Mutating an antibody Fv against a Flavobacteriaceae carrier domain

The target is a carrier domain-containing protein from Flavobacteriaceae, or possibly one domain of it. Its site combines hydrophobic and acidic residues on helices and neighbouring loops.

Target sequence: MQTETDTKTKVKNYIIESTFDDVEKIKDDTLIFEEGILDSMGLLFLIEFLQEEFNLTTSDEELVVENFQSINNIIAFIESKM

Starting Fv: VH: QVQLQESGPGLVKPSETLSLTCTVSGFSLTPYGYHWVRQAPGKGLEWLGVIIYSGIAVYNTPFTSRLTISVDTSKNQFSLKLSSVTAADTAVYYCARSLGTALGHWGQGTLVTVSS VL: EIVLTQSPDFQSVTPKEKVTITCRASQSVKKFLHWYQQKPDQSPKLLIKHRSKLISGIPSRFSGSGSGTDFTLTINSLEAEDAATYYCQQTFSLPLTFGQGTKLEIK

Co-folded model of the target and the binder:
Amino acid sequence: MQTETDTKTKVKNYIIESTFDDVEKIKDDTLIFEEGILDSMGLLFLIEFLQEEFNLTTSDEELVVENFQSINNIIAFIESKM
Amino acid sequence: QVQLQESGPGLVKPSETLSLTCTVSGFSLTPYGYHWVRQAPGKGLEWLGVIIYSGIAVYNTPFTSRLTISVDTSKNQFSLKLSSVTAADTAVYYCARSLGTALGHWGQGTLVTVSS
Amino acid sequence: EIVLTQSPDFQSVTPKEKVTITCRASQSVKKFLHWYQQKPDQSPKLLIKHRSKLISGIPSRFSGSGSGTDFTLTINSLEAEDAATYYCQQTFSLPLTFGQGTKLEIK
């Protein structure tokens, strides 16, 4: 069972470890792809992380940047699958 | 030291399916993207698609109806199947692994000729 | 789909000259622009990732610069072994795309 705080911590740590940029600029509402923090390959690896860490499945229709554009969006996506 | 090696038939008949395998040695597949790129004789590089360990694959738009990329983690292999080929599919086919976000490791390439 | 247009398509060059190759993207790719070298009958080789980060083992005469939509690969003192075709590639957006290539030949 995942708590909301535990979920955010895991997601935030993954983004921080995956980024090529200064981690100080990453807030919960930062637009990760629009601001160039991750690229399209980063999206695919993020989705893989989410599937493994949270035991999720994703459909092809769900593989859109909007679902993962910020930490807030990612958390909402995870919660919608629980 | 990571190595990628393409294998498969060098000659394929029109309308049939082109099938290639890339064998990856020296490393687990898990942290990397695995791509197919092709190059028609005398032409530029054309990205075909990518697959990651979980089986998530993305294809270049012209190929979405004909191309399948798959991964076999037990063999450290990923594969390409391109259906309904024509002479326009004659090319050197490369497999490649992402280095960070760029393609840092490439196979030697294999020429596939589509001809009767 | 993001189109990458390189200039020039072909350039005949003399050793020791400074050479520049440009890559223009149809929309911003941020820093996610990469450069490859392909010598005749060889696989492509990554030179520069993320606009300007030189790959380990690549000679320092190669450099990359630019921003957003306009990128440049520079070879500061050309050597004969640099005769090759050069490609830019973006990874900001799927599908991944390459430029059409720039062929450098020695005069």
């Amino acid at each position: 069972m995942q708590t909301e705080t535990d979920t955010k911590t895991k997601v935030k740590n993954y983004i921080i470890e995956s980024t090529f940029d200064d981690v100080e600029k990453i807030k919960d509402d930062t637009l990760i792809f629009e601001e160039g923090i991750l690229d399209s390959m980063g999206l695919l690896f993020l989705i893989e992380f989410l599937q493994e860490e949270f035991n999720l499945t994703t459909s092809d229709e769900e593989l859109v940047v909007e679902n993962f554009q910020s930490i807030n969006n990612i958390i909402a996506f995870i919660e919608s699958k629980m | 030291q990571v190595q990628l090696q393409e294998s498969g038939p060098g000659l394929v008949k029109p309308s049939e399916t082109l099938s290639l395998t890339c064998t990856v040695s020296g490393f687990s597949l898990t942290p990397y993207g695995y791509h197919w790129v092709r190059q028609a004789p005398g032409k530029g590089l054309e990205w075909l698609g990518v697959i990651i360990y979980s089986g998530i694959a993305v294809y270049n738009t012209p190929f979405t109806s004909r191309l399948t990329i798959s991964v076999d983690t037990s063999k450290n292999q990923f594969s390409l199947k391109l259906s309904s080929v024509t002479a326009a599919d004659t090319a050197v086919y490369y497999c490649a692994r992402s280095l960070g976000t760029a393609l840092g490791h490439w196979g030697q390439g294999t020429l596939v000729t589509v001809s009767s | 789909e993001i189109v990458l247009t390189q200039s020039p398509d072909f350039q005949s060059v003399t050793p020791k000259e400074k050479v520049t190759i440009t890559c223009r993207a149809s929309q911003s790719v941020k820093k996610f622009l990469h450069w490859y070298q392909q010598k005749p009958d060889q696989s492509p080789k990554l030179l520069i990732k993320h606009r300007s980060k030189l790959i380990s083992g690549i000679p320092s005469r190669f450099s990359g610069s630019g921003s957003g939509t306009d990128f440049t690969l520079t070879i500061n003192s050309l050597e004969a072994e640099d005769a090759a075709t050069y490609y830019c590639q973006q990874t900001f957006s799927l599908p991944l795309t390459f430029g059409q290539g720039t062929k450098l030949e020695i005069k």

Numbering runs sequentially along each chain and follows no antibody scheme. Binder residues are marked heavy or light. At the start, the heavy chain covers target M41, L44, F45 and E48, while the light chain meets target F20, D21, D39 and S40. Every structure and outcome here is computed, and none is measured in an experiment.

1. Q: Does light L94F make the starting design stick better to the target? A: Yes, it improves predicted binding. In CDR-L3, leucine rests against target S40, whereas phenylalanine also reaches M41 and L44. The larger ring probably covers this hydrophobic patch better, although heavy H35 and I56 lose their contacts with target M41 and I47. This variant becomes the working design.

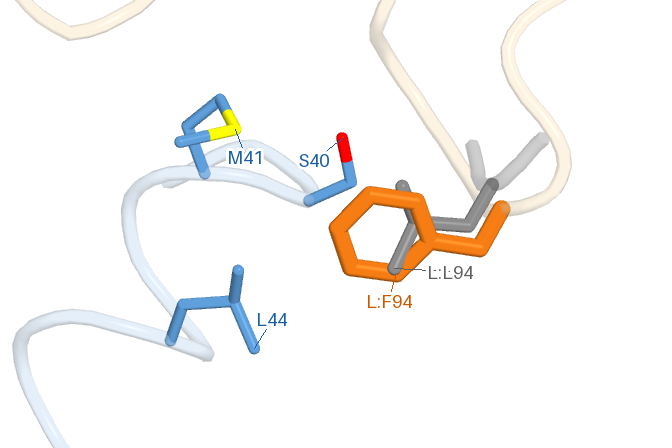
Light L94F beside target S40, M41 and L44, with the old side chain gray, the new one orange and target residues blue. The close-ups each come from a single predicted structure, whose polar contacts are dashed; a bond that most other predictions lack is treated as absent in the text.

2. Q: Is binding gained or reduced with heavy P31G+I52S? A: Gained, in the prediction. In CDR-H2, serine gives up isoleucine's contact with target F45, keeps L44 and hydrogen bonds to E48. In CDR-H1, glycine largely loses proline's contact with target F45. A hydroxyl may suit the nearby carboxylate, or smaller residues may simply fit better. Both mutations carry forward, with their contributions unresolved.

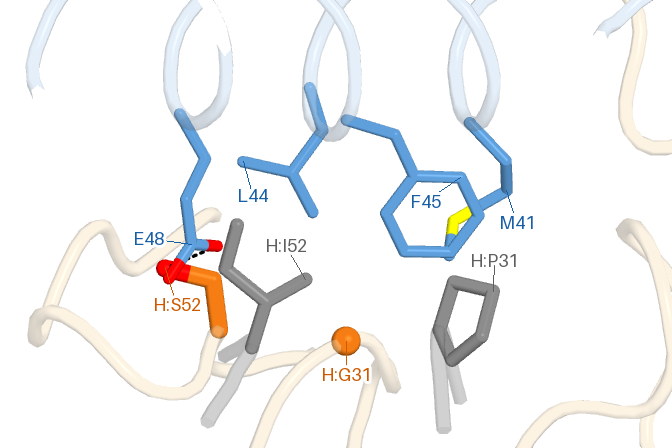
Heavy P31G+I52S with target M41, L44, F45 and E48.

3. Q: Heavy G33A+G100D: gain, loss, or wash? A: A computed gain. Alanine in CDR-H1 sets a methyl group against target F45, which glycine only grazes, perhaps filling a small gap. Aspartate in CDR-H3 hardly meets the target, and hydrogen bonds to target D39 and E34 disappear elsewhere. Neither mutation can take sole credit, and both are kept.

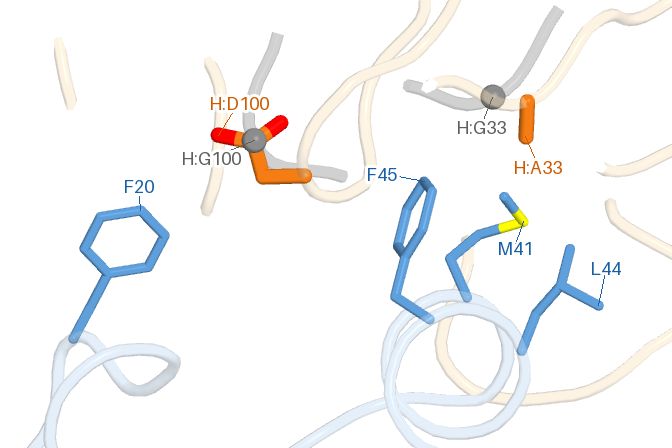
Heavy G33A+G100D with target F20, M41, L44 and F45.

4. Q: Does heavy S54K + light F92Y hurt binding? A: No, predicted binding is essentially unchanged. Lysine in CDR-H2 forms a salt bridge with target E52 and holds E48 through its backbone. Tyrosine in CDR-L3 keeps the backbone bond to target S40 and adds contacts with F33 and D39. Why these additions bring no benefit is unclear, and neither mutation is kept.

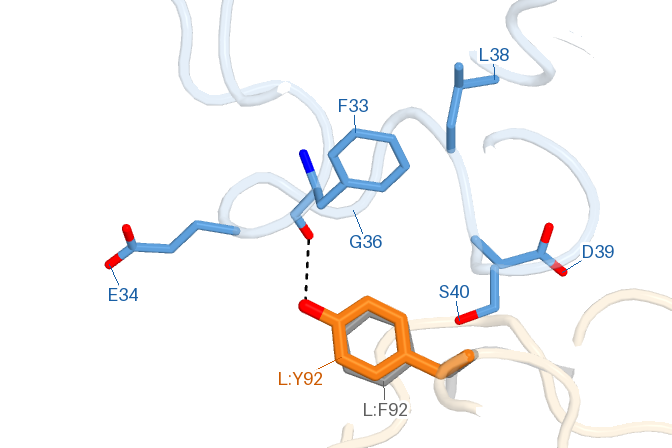
Light F92Y with target F33, D39 and S40.

5. Q: Does heavy V50L + light S93Y+F94T make the binder stick better? A: No, modelled binding is far worse. In the working design, heavy V50 in CDR-H2 touches target L44, light F94 covers target S40 and M41, and light S93 makes little contact. Losing the ring may matter, but the variant cannot be placed reliably, so the cause stays open. The working design stands.

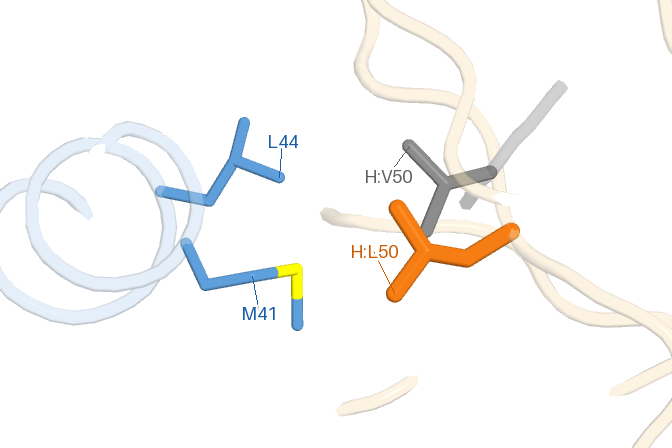
Heavy V50L with target M41 and L44.

6. Q: Is binding gained or reduced with heavy S52K + light K31R+F94Y? A: Greatly reduced, by prediction. The mutations replace the serine bonded to target E48, the CDR-L1 lysine paired with target D21, and the phenylalanine over target M41. Each replacement is larger, so crowding is plausible, but there is no trustworthy structure to check. All are dropped.

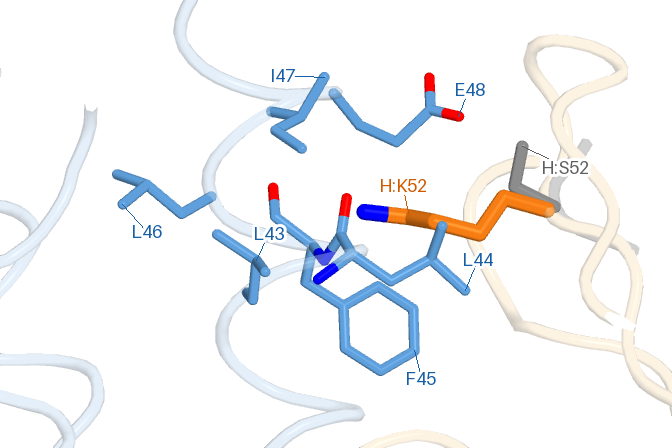
Heavy S52K, laid onto the earlier design's pose, with target L44, F45 and E48.

7. Q: A quick check on heavy S52A+Y53T: gain, loss, or wash? A: A predicted wash. Alanine lies against target L44 and E48 without serine's hydrogen bond. Threonine loses tyrosine's bond to target E52 and most of its contact with E48. These CDR-H2 bonds seem dispensable, so small size may matter more than a hydroxyl at heavy 52. The working design is unchanged.

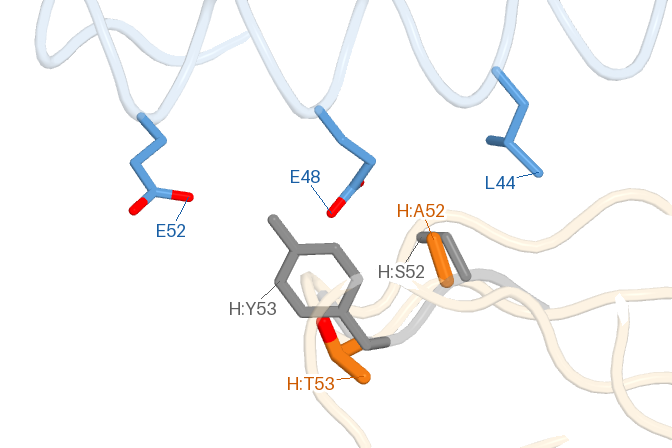
Heavy S52A+Y53T with target L44, E48 and E52.

8. Q: Does heavy Y32R + light L96V hurt binding? A: No, computed binding stays about level. Heavy 32 in CDR-H1 only brushes target F45 with either side chain. The shorter valine in CDR-L3 lets go of target M41, but heavy V50 picks up that residue and hydrogen bonds to target D39 and E34 return, possibly compensating. Neither mutation is retained.

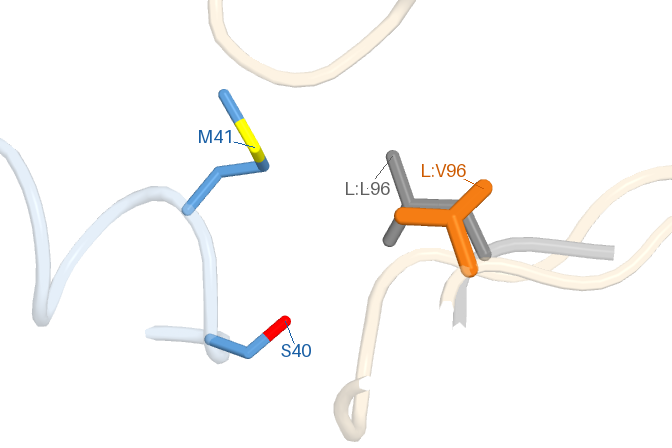
Light L96V with target S40 and M41.

9. Q: Does heavy Y53T + light S93E tighten the binder's hold? A: No, predicted binding stays roughly where it is. Threonine again gives up the bond to target E52, and glutamate in CDR-L3, like serine, scarcely reaches target S40. Both positions appear tolerant, and the working design stays as it is.

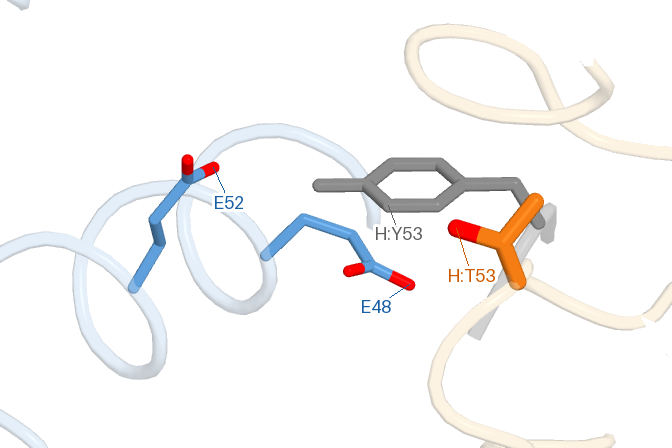
Heavy Y53T with target E48 and E52.

10. Q: Is binding gained or reduced with heavy T101L + light F32Y? A: Sharply reduced, as modelled. Leucine in CDR-H3 keeps threonine's contacts with target D39 and M41 and adds F20 and F45. Tyrosine in CDR-L1 keeps the ring's packing and bonds to the backbone of target G36 and I37. These extra contacts do not explain the loss, though added bulk might strain the fit. The pair is discarded.

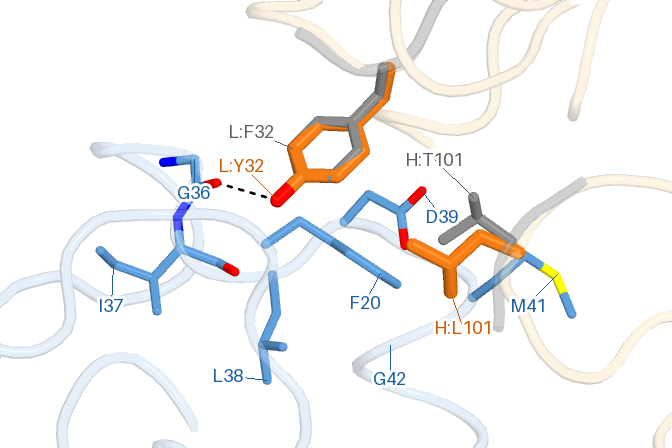
Heavy T101L + light F32Y with target F20, G36, I37, D39 and M41.

11. Q: Heavy S98W+T101S + light S93D: gain, loss, or wash? A: A predicted gain. Tryptophan in CDR-H3 lies against target M41 and F45, which serine hardly reaches. Heavy 101 shrinks away from target D39 and M41, while light 93 remains peripheral. The indole plausibly covers the hydrophobic patch while the smaller neighbour makes room, but no mutation is tested alone. All three join the working design.

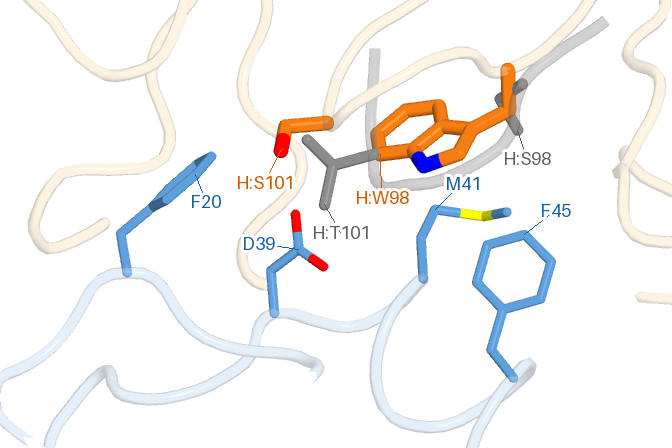
Heavy S98W+T101S with target F20, D39, M41 and F45.

12. Q: Does light K49Y+T91R hurt binding? A: Yes, it hurts predicted binding badly. Light 49, in the framework, loses a marginal contact with target F20. In CDR-L3, arginine trades threonine's hydrogen bond to target D39 for a salt bridge, keeps the backbone bonds to S40 and touches M41. Despite the complementary charge, this spot may prefer a compact polar residue. Neither mutation is kept.

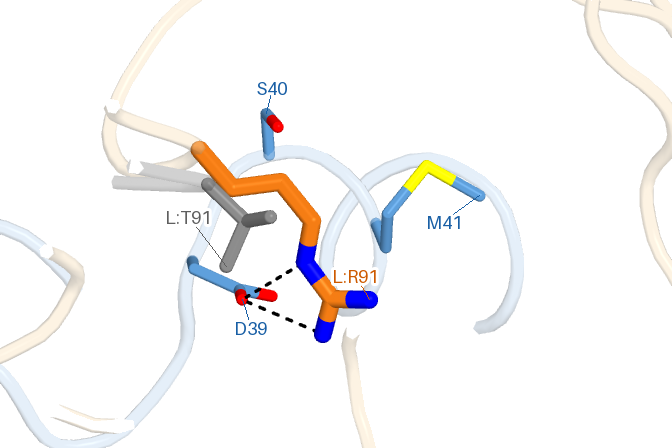
Light T91R with target D39, S40 and M41.

13. Q: Does heavy I56R + light F32Y make the binder stick better? A: No, it makes modelled binding worse. Arginine in CDR-H2 exchanges isoleucine's packing against target I47 and E48 for L44 and L63, a hydrogen bond to Q51 and a salt bridge with D60. Tyrosine again bonds to the target loop's backbone. Burying its hydroxyl may cost more than those bonds repay, though it is never tested alone. Both are dropped.

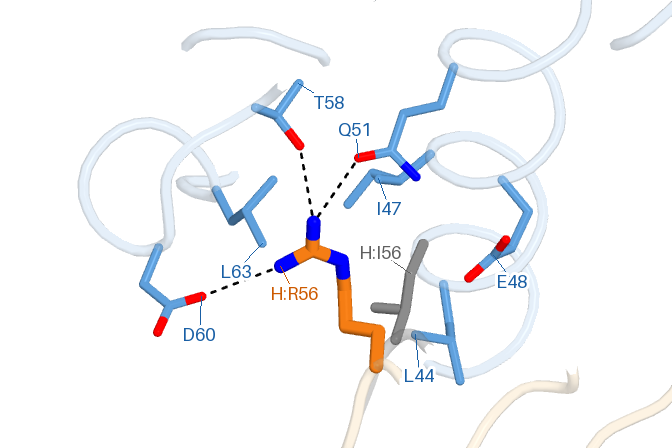
Heavy I56R with target L44, I47, E48, Q51, D60 and L63.

14. Q: Is binding gained or reduced with heavy G31I + light T91R? A: Much reduced, in the prediction, and the binder sits differently. Heavy 31 moves from the edge of target F45 to L43, I47, L63 and V64. Light 91 leaves target D39 and S40 for F45 and a salt bridge with E48. One or both larger residues may fit the earlier arrangement poorly. The working design stands.

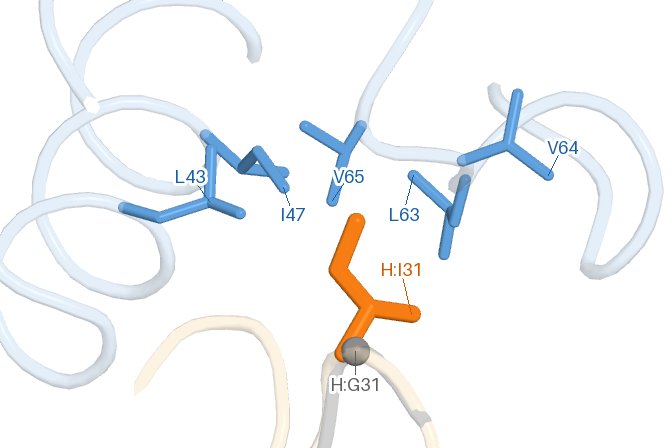
Heavy G31I, with the old binder laid onto the new pose, beside target L43, I47, L63 and V64.

15. Q: Heavy I56H + light T91I: gain, loss, or wash? A: A computed loss. Histidine stays against target I47 and bonds to Q51, but loses E48. Isoleucine preserves the backbone bonds to target S40 yet offers D39 a hydrocarbon in place of a hydroxyl. Depriving that carboxylate of a partner is a plausible cost, though either mutation could contribute. Neither is kept.

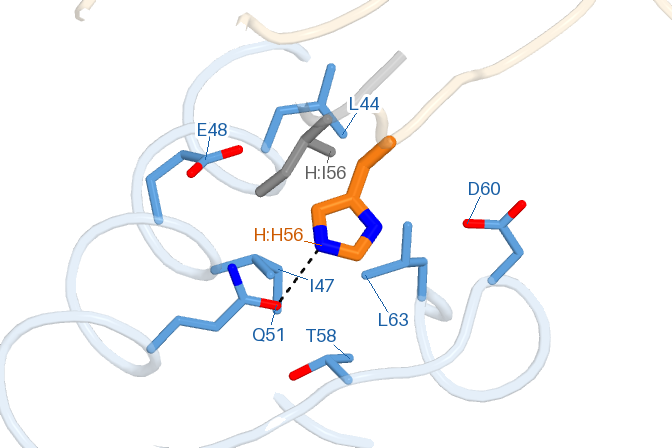
Heavy I56H with target I47, E48 and Q51.

The best design overall comes from trial 11 and is predicted to bind far better than the start. It carries heavy P31G+G33A+I52S+S98W+G100D+T101S and light S93D+L94F.

Final Fv: VH: QVQLQESGPGLVKPSETLSLTCTVSGFSLTGYAYHWVRQAPGKGLEWLGVISYSGIAVYNTPFTSRLTISVDTSKNQFSLKLSSVTAADTAVYYCARWLDSALGHWGQGTLVTVSS VL: EIVLTQSPDFQSVTPKEKVTITCRASQSVKKFLHWYQQKPDQSPKLLIKHRSKLISGIPSRFSGSGSGTDFTLTINSLEAEDAATYYCQQTFDFPLTFGQGTKLEIK

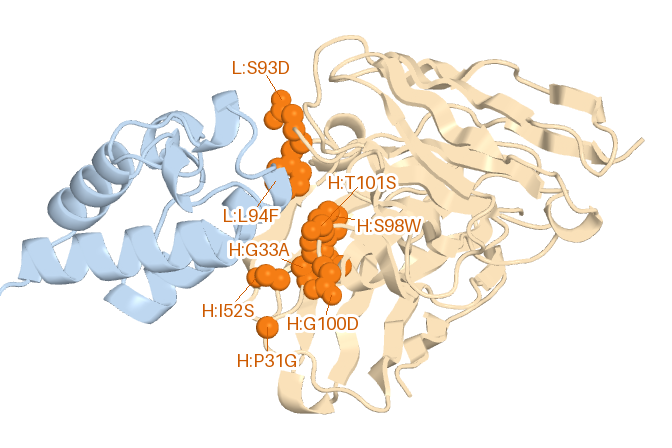
The final complex, with the target pale blue, the binder pale orange and side chains that differ from the start as orange spheres.

What does this target want from a binder? The predictions favor hydrophobic cover over target M41 and F45. Phenylalanine at light 94 has the clearest support, while tryptophan at heavy 98 and alanine at heavy 33 belong to successful combinations. Near target E48, they favor a small residue at heavy 52, with isoleucine at heavy 56 alongside.

Around the target's loops, the favored arrangement has light T91 hydrogen bonding to target D39, the backbone of light 91 and 92 holding target S40, light F32 against target G36 and L38, and light K31 paired with target D21. Heavy 32, 53 and 54 tolerate the substitutions tried, and light 93 accepts acidic residues.

The predictions disfavor combinations that put arginine or isoleucine at light 91, tyrosine at light 32, threonine or tyrosine at light 94, arginine or histidine at heavy 56, or bulky residues at heavy 31, 52 or 101. Extra hydrogen bonds and salt bridges alone are a poor guide to predicted binding at this site.